# Side chain by side chain: a minibinder for a fructose transporter subunit

The target was fructose PTS transporter subunit IIA, from the Terrabacteria group.

Target sequence: MSGFVKADNVFVNQNAASRNDVLRFIADKAQEAGVTDNADAVYNAFLAREEMGETGMTDGFAVPHAKDAAIKDAAVFVFKNSTPLEWPSFDEKPVDVAIALLVPDGEAGTTHIKLLSKTAVLLMRDEFKSLLRGSNDQEVIAQAINEGISEE

Starting minibinder: NYFRKKIVEYLKKEIEEIKRKIKEYVRKYPIGAELRLIAIIAYNFLMYYLDEMQKNIDDEKIFKKNYEMYLKVKKMLDEILKKLEEDNQ

Modelled complex:
């Protein structure tokens, strides 16, 4: 409903060494949050999507996503790294902010693409990007994304 | 179903070329940050509709519906890329 992004699923000031470390971290947190009982399945779903093509958008943002039967409910996680990471991106620039989308495989077929589209539309807004980069307040970040996902 | 499989094979190759073209346009055309993101969104819609076509290859109605949406998004993407090019000249 409102609240796809919970403040506890926003991770700021992180020190991951690689894209795959970020994806592993998020998969493990999804299991801790009850979004899945199988973090390995979620991690493998992230990797399978990465093999299909870039999830790095532009300007240091990425939207990695996983669709898998092991995911119980749609969820959004935010990961902010202190340093940019090598991450295949459409502008070939490194990524320091990831907005990860987790979607059950049995959802009405458009859920993940709707979330992806709404997330990308938010990334067009300079004020949203500035808030996401400049804030370390997990609640503020979560609210901004939830409000944007609810809008057209 | 043989013809639907051939369509999917063709579109898989088309999507790889589209990815390459978008990366080229993002690098080459700095003006139009919103259009670049919209192009990337359109690419992800194409991948989604193609995946749905493949998963539903034996259901003609669902396959055809997703193919029609793929073609509509492809046309929009071509227009977006043309606009991006024009705005940078």
């Amino acid at each position: 409903m409102s609240g796809f992004v919970k403040a506890d699923n926003v991770f700021v000031n992180q020190n991951a060494a690689s894209r795959n470390d970020v994806l592993r971290f998020i998969a493990d947190k999804a299991q801790e949050a009850g979004v899945t009982d199988n973090a390995d399945a979620v991690y493998n779903a992230f990797l399978a999507r990465e093999e299909m093509g870039e999830t790095g958008m532009t300007d240091g943002f990425a939207v990695p996503h996983a669709k898998d039967a092991a995911i119980k409910d749609a969820a959004v996680f935010v990961f902010k790294n202190s340093t940019p990471l090598e991450w295949p991106s459409f502008d070939e620039k490194p990524v320091d902010v990831a907005i990860a989308l987790l979607v059950p495989d049995g959802e009405a077929g458009t859920t993940h693409i709707k979330l992806l589209s709404k997330t990308a539309v938010l990334l067009m807004r300079d004020e949203f990007k500035s808030l996401l980069r400049g804030s370390n307040d997990q609640e503020v970040i979560a609210q901004a994304i939830n409000e944007g996902i609810s809008e057209e | 179903n043989y013809f639907r499989k051939k369509i999917v094979e063709y579109l898989k190759k088309e999507i790889e070329e589209i990815k390459r073209k978008i990366k080229e346009y993002v690098r080459k055309y700095p003006i139009g940050a919103e259009l670049r993101l919209i192009a990337i969104i359109a690419y992800n819609f194409l991948m989604y509709y193609l995946d749905e076509m493949q998963k539903n290859i034996d259901d003609e109605k669902i396959f055809k519906k997703n193919y029609e949406m793929y073609l509509k998004v492809k046309k929009m993407l071509d227009e977006i890329l043309k606009k991006l090019e024009e705005d940078n000249q």

All structures and effects on binding described here were predicted by a model, not measured in a laboratory.

## Candidate 1

With arginine in place of Met47, the binder ranked worse than the starting design, which remained the template, the best design so far. On the binder's second helix, methionine had rested against the target's Arg49 and Met52. The variant could not be placed reliably, perhaps because it brought a positive charge up to Arg49.

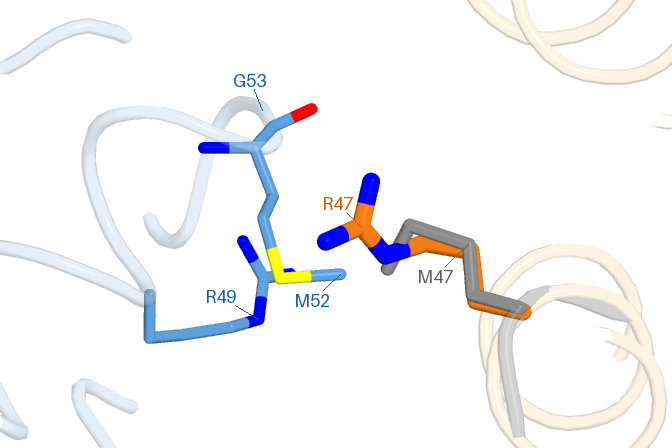
Arginine (orange) in place of Met47 (gray), overlaid on the template's pose, with target residues Arg49, Met52 and Gly53 in blue. Dashes in these pictures mark polar contacts in a single prediction; the text follows the consensus of the predictions, so the two can differ.

## Candidate 2

Tyrosine in place of Val26, on the first helix, also ranked worse. Valine had touched Phe90 and Asp91 in a target loop. A large ring may not fit there, though the predicted complex was too uncertain to tell.

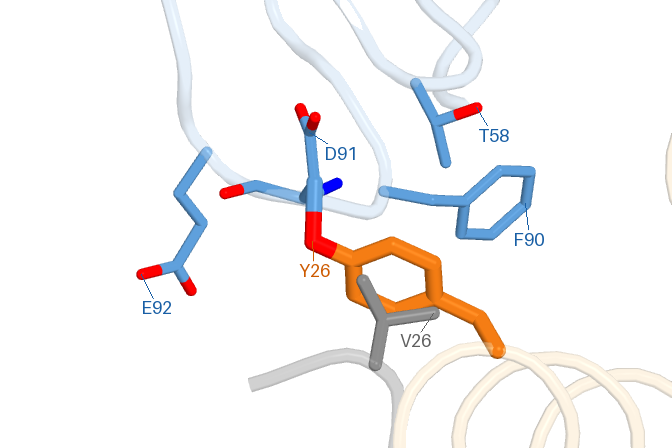
Tyrosine in place of Val26, near the target's Phe90 and Asp91.

## Candidate 3

Methionine in place of Leu37 ranked better and entered the template. Leucine, on the second helix, had met the target's Met57 and Met124. Methionine kept both and reached Ala120 and Leu123 too, suggesting that a longer, flexible chain followed this nonpolar surface more closely.

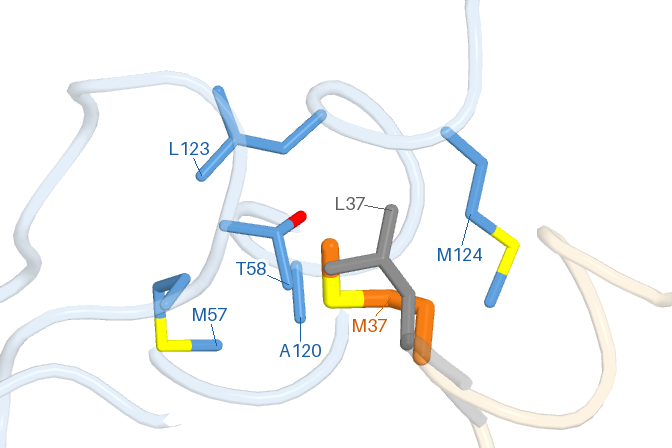
Methionine in place of Leu37, with the target's Met57, Ala120, Leu123 and Met124.

## Candidate 4

Asparagine in place of Lys19 left the ranking about the same and was not kept. The first-helix lysine had formed a salt bridge with the target's Glu54 and leaned on Phe90. Asparagine offered only a hydrogen bond to Glu54, apparently an adequate substitute.

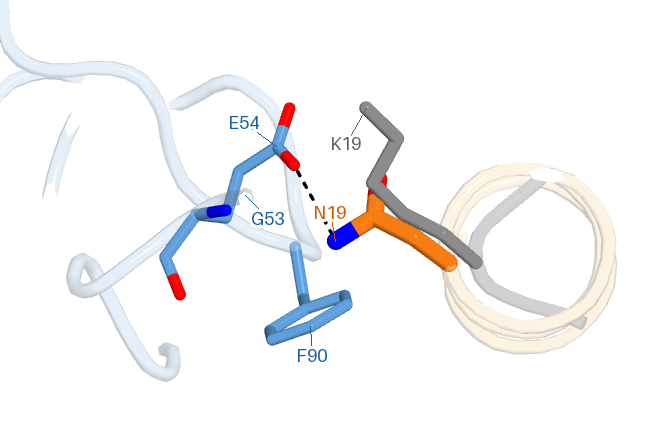
Asparagine in place of Lys19, beside the target's Glu54 and Phe90.

## Candidate 5

Arginine in place of Lys23 ranked worse. From the first helix, lysine had lain against the target's Phe90 and formed salt bridges with Glu54 and Glu92. Arginine lost Glu92, while the binder's Lys19 left Phe90 and its Lys55 parted from the target's Asp105. With the charge unchanged, shape probably mattered.

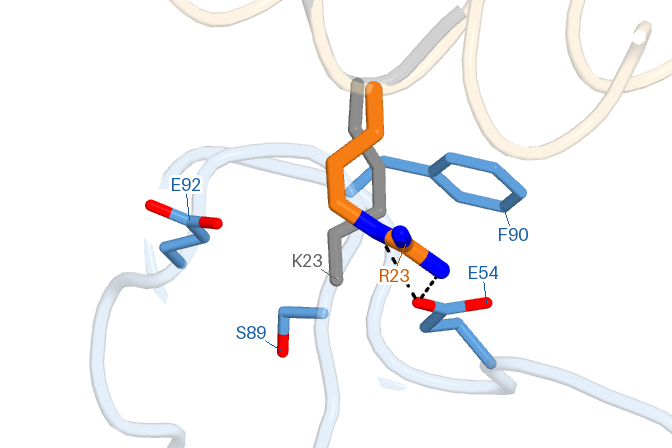
Arginine in place of Lys23, with the target's Glu54, Phe90 and Glu92.

## Candidate 6

The candidate with arginine in place of Ile40 ranked far worse. Isoleucine had sat on the second helix against the target's Met57 and Phe90. No dependable arrangement emerged for the variant, plausibly because burying a charge between nonpolar side chains is costly.

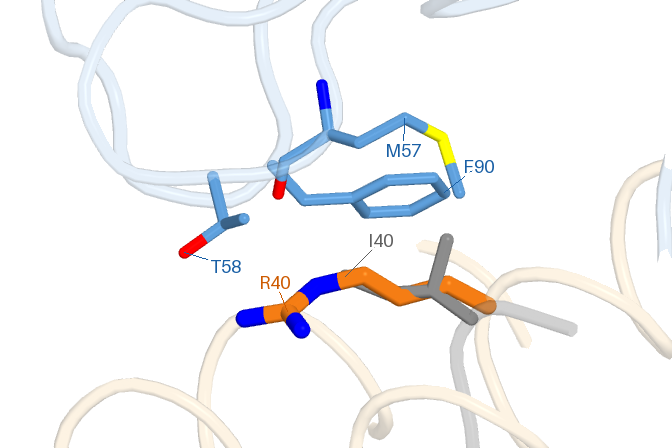
Arginine in place of Ile40, near the target's Met57 and Phe90.

## Candidate 7

Glutamate in place of Lys23, leucine in place of Met37 and tryptophan in place of Phe45 together ranked far worse. The model found no convincing complex. Glutamate may have repelled the target's Glu54 and Glu92, leucine undid an earlier gain, and tryptophan may have crowded the target's Ile113 and Ser117, where phenylalanine had rested. Their separate effects remained unknown.

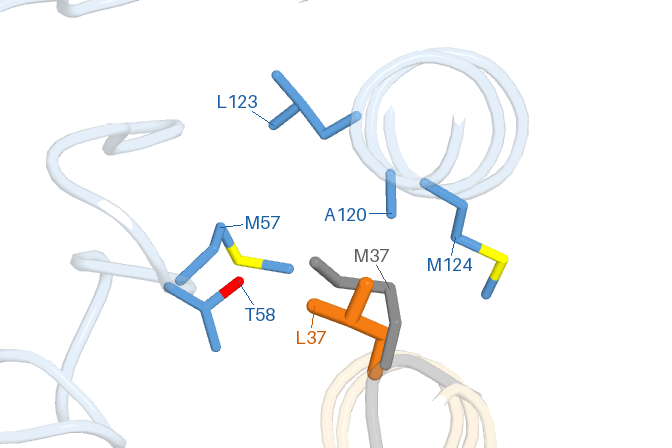
Leucine in place of Met37, with the target's Met57, Ala120, Leu123 and Met124.

## Candidate 8

Combining arginine in place of Lys23, tyrosine in place of Ile41 and threonine in place of Asn44 ranked worse. Tyrosine extended isoleucine's contact with the target's Ala120 to Met57 and Leu116, but threonine lost asparagine's hydrogen bond to the target's Arg49. Arginine retained its predecessor's salt bridges, while the binder's Lys19 and Lys55 lost theirs. Since the arginine had already ranked worse alone, the other mutations could not be judged.

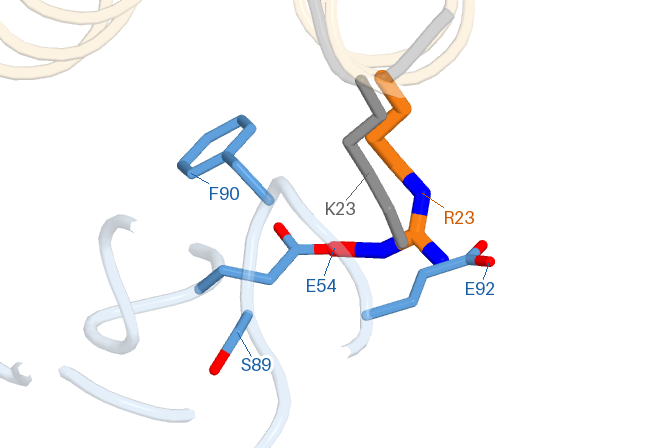
Arginine in place of Lys23, beside the target's Glu54, Phe90 and Glu92.

## Candidate 9

Valine in place of Met47 ranked far better, giving a new template. Like methionine, it touched the target's Arg49 and Met52. The binder's Phe45 now reached the target's Leu116, and its Asp51 met Met52, although salt bridges to the target's Glu92 and Asp105 disappeared. A compact, uncharged side chain may have let the helix settle closer, but the contacts did not fully explain so large a gain.

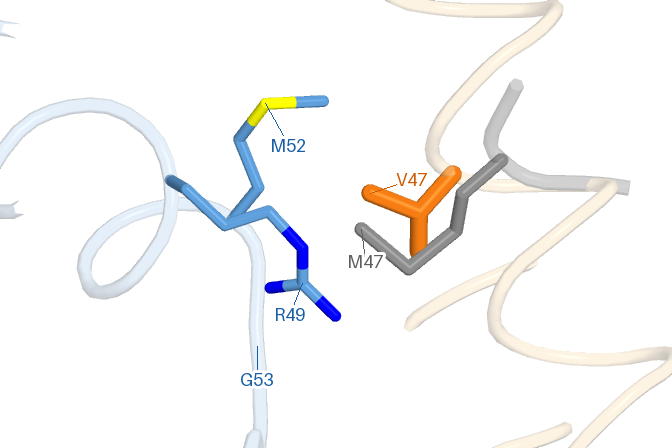
Valine in place of Met47, with the target's Arg49 and Met52.

## Candidate 10

With valine in place of Lys23, the design ranked far worse. Valine touched the target's Phe90 and Glu92 but could not replace lysine's salt bridge to Glu54. The binder's Phe45 and Tyr48 also lost contacts, and new salt bridges elsewhere did not compensate. This position seemed to need both lysine's charge and its slender shape.

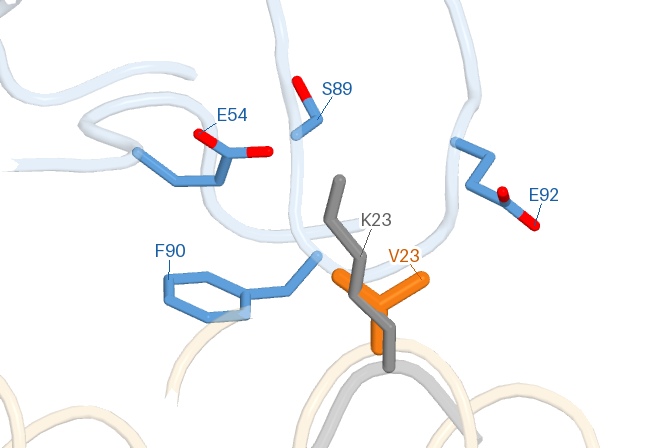
Valine in place of Lys23, near the target's Glu54, Phe90 and Glu92.

## Candidate 11

Arginine in place of the binder's Tyr49 ranked far worse. Tyrosine had only grazed the target's Ile113, and arginine merely brushed Gly109, so direct contacts explained little. The cost may have been indirect: the binder's Tyr48 changed partners, while its Phe45 and Val47 lost the target's Leu116 and Arg49, respectively.

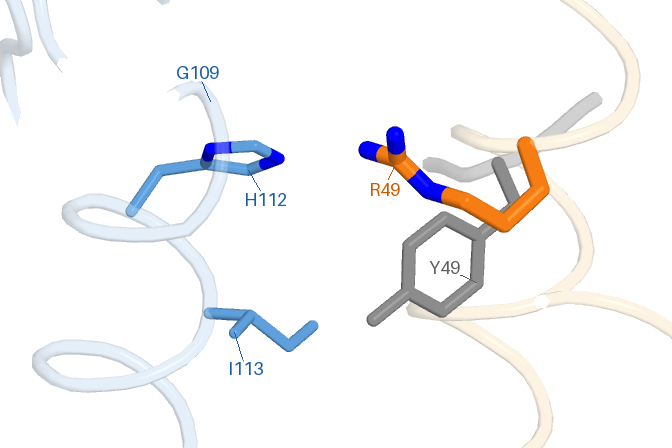
Arginine in place of Tyr49, with the target's Gly109 and Ile113.

## Candidate 12

Glutamine in place of Lys55 ranked level with the template, which stayed. The mutation removed a positive charge near the target's Lys67, and the binder's Asp51 formed a salt bridge there. Glutamine itself found no lasting partner, and the tidier charge pattern brought no predicted benefit.

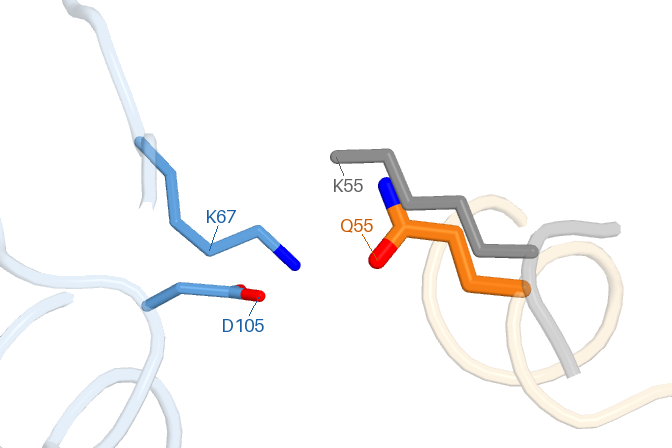
Glutamine in place of Lys55, near the target's Lys67 and Asp105.

## Candidate 13

Phenylalanine in place of Ile41 ranked better and was carried forward. From the second helix, isoleucine had reached only the target's Ala120. The ring added Met57, Leu116, Thr119 and Leu123, apparently filling a largely hydrophobic hollow that the smaller residue had left open.

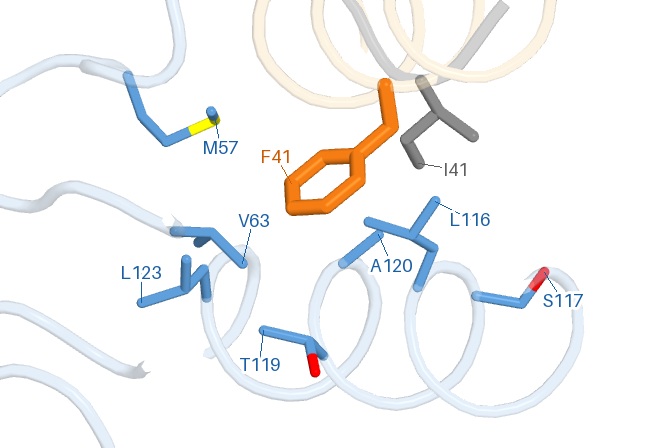
Phenylalanine in place of Ile41, among the target's Met57, Leu116, Thr119, Ala120 and Leu123.

## Candidate 14

Aspartate in place of Tyr48 made little difference to the ranking and was not adopted. Tyrosine had lain against the target's Lys67, His112 and Ile113 and hydrogen-bonded to the backbone of Ala108. Aspartate instead made a salt bridge to the target's Arg49 and hydrogen bonds to His65 and His112. This mixed surface seemed to accept either chemistry.

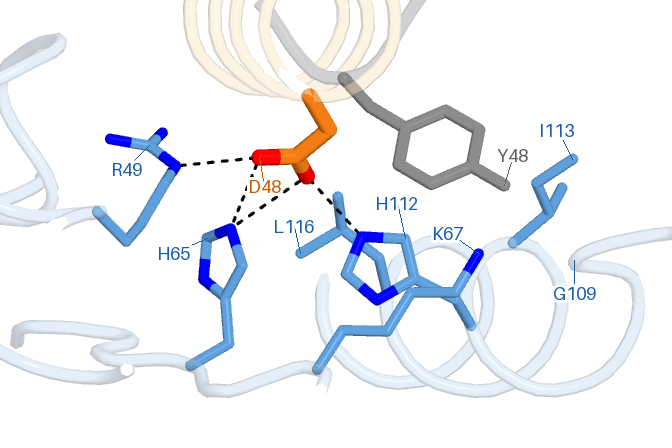
Aspartate in place of Tyr48, with the target's Arg49, His65 and His112.

## Candidate 15

Proline in place of Ile40 ranked about the same, so the template was unchanged. Proline often disrupts helices, yet here it preserved isoleucine's nonpolar contacts with the target's Met57 and Phe90. Nearby binder residues gained contacts with the target's Val63, Gly53 and Glu54 backbone, while the binder's Glu34 lost its contact with Met124.

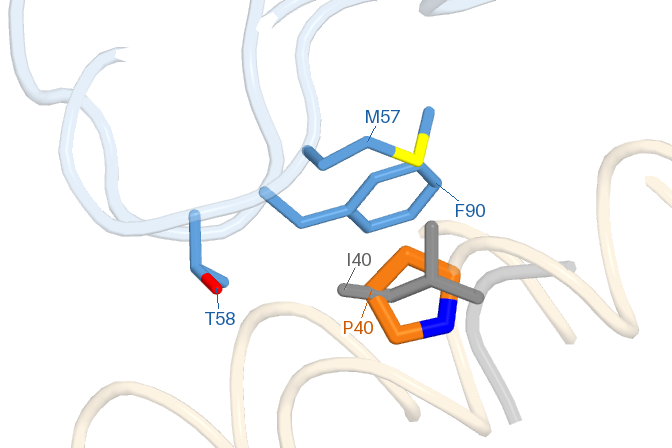
Proline in place of Ile40, beside the target's Met57 and Phe90.

## Candidate 16

Isoleucine in place of Tyr49 ranked worse. In this template, tyrosine rested on the target's Ile113, whereas isoleucine made no consistent contact. The binder's Tyr48 also left Ile113, and its Phe41 lost the target's Thr119 and Leu123. As with arginine here, removing tyrosine appeared to unsettle other parts of the second helix.

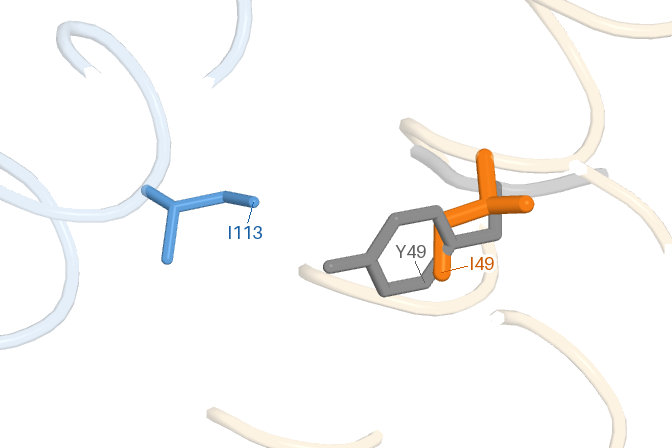
Isoleucine in place of Tyr49, near the target's Ile113.

## Candidate 17

Lysine in place of Arg36, alanine in place of Ile38 and proline in place of Ile40 together ranked better, and all were kept. Arginine had lacked a stable partner, but the new Lys36 made a backbone hydrogen bond to the target's Thr58. Alanine only skimmed the target's Met124, where isoleucine had packed. Proline again met the target's Met57 and Phe90, with the same neighboring gains as before. Because proline alone had been neutral, the improvement presumably needed at least one of the other mutations.

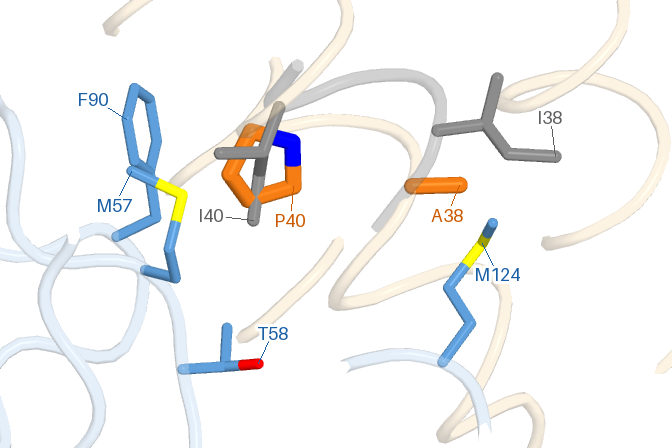
Proline in place of Ile40 and alanine in place of Ile38, with the target's Met57, Thr58, Phe90 and Met124.

## Candidate 18

A candidate carrying arginine in place of Lys19, valine in place of Phe41 and methionine in place of Phe45 ranked worse. Arginine kept the salt bridge to the target's Glu54 but lost Phe90. Valine retained only the target's Ala120, and methionine held Ile113 and Ser117 but lost Leu116. Reduced nonpolar packing was a likely cause, though no single mutation could be blamed.

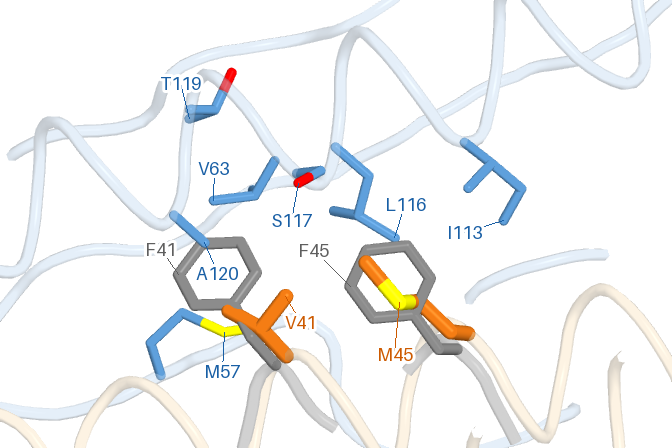
Valine in place of Phe41 and methionine in place of Phe45, with the target's Ile113, Leu116, Ser117 and Ala120.

## What the predictions favored

Candidate 17 was the best overall and ranked far better than the start, with a confidently predicted interface. It carried Lys36, Met37, Ala38, Pro40, Phe41 and Val47.

Final sequence: NYFRKKIVEYLKKEIEEIKRKIKEYVRKYPIGAELKMAAPFAYNFLVYYLDEMQKNIDDEKIFKKNYEMYLKVKKMLDEILKKLEEDNQ

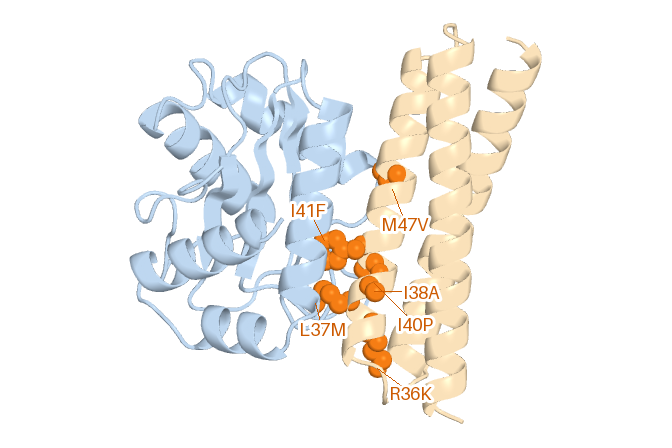
The final complex, with the target pale blue, the binder pale orange and side chains that differ from the start as orange spheres.

The predictions favored a largely nonpolar face on the binder's second helix, with each side chain sized to its site. Flexible methionine at 37 and aromatic phenylalanine at 41 covered the target's Met57 and the helical surface from Leu116 to Met124. Compact valine suited position 47, and either isoleucine or proline served at 40. The binder's Phe45 and Tyr49 lay against the target's Ile113, and Tyr49 was worth keeping despite its modest contact.

Among polar residues, the predictions preferred lysine at binder position 23, paired with the target's Glu54 and resting on Phe90. The best design also retained Asn44, hydrogen-bonded to the target's Arg49, though it was never changed alone. Binder positions 19, 48 and 55 were more forgiving, accepting asparagine, aspartate and glutamine, respectively.

The predictions argued against arginine at binder positions 23, 40, 47 and 49, valine at 23, isoleucine at 49 and bulky tyrosine at 26.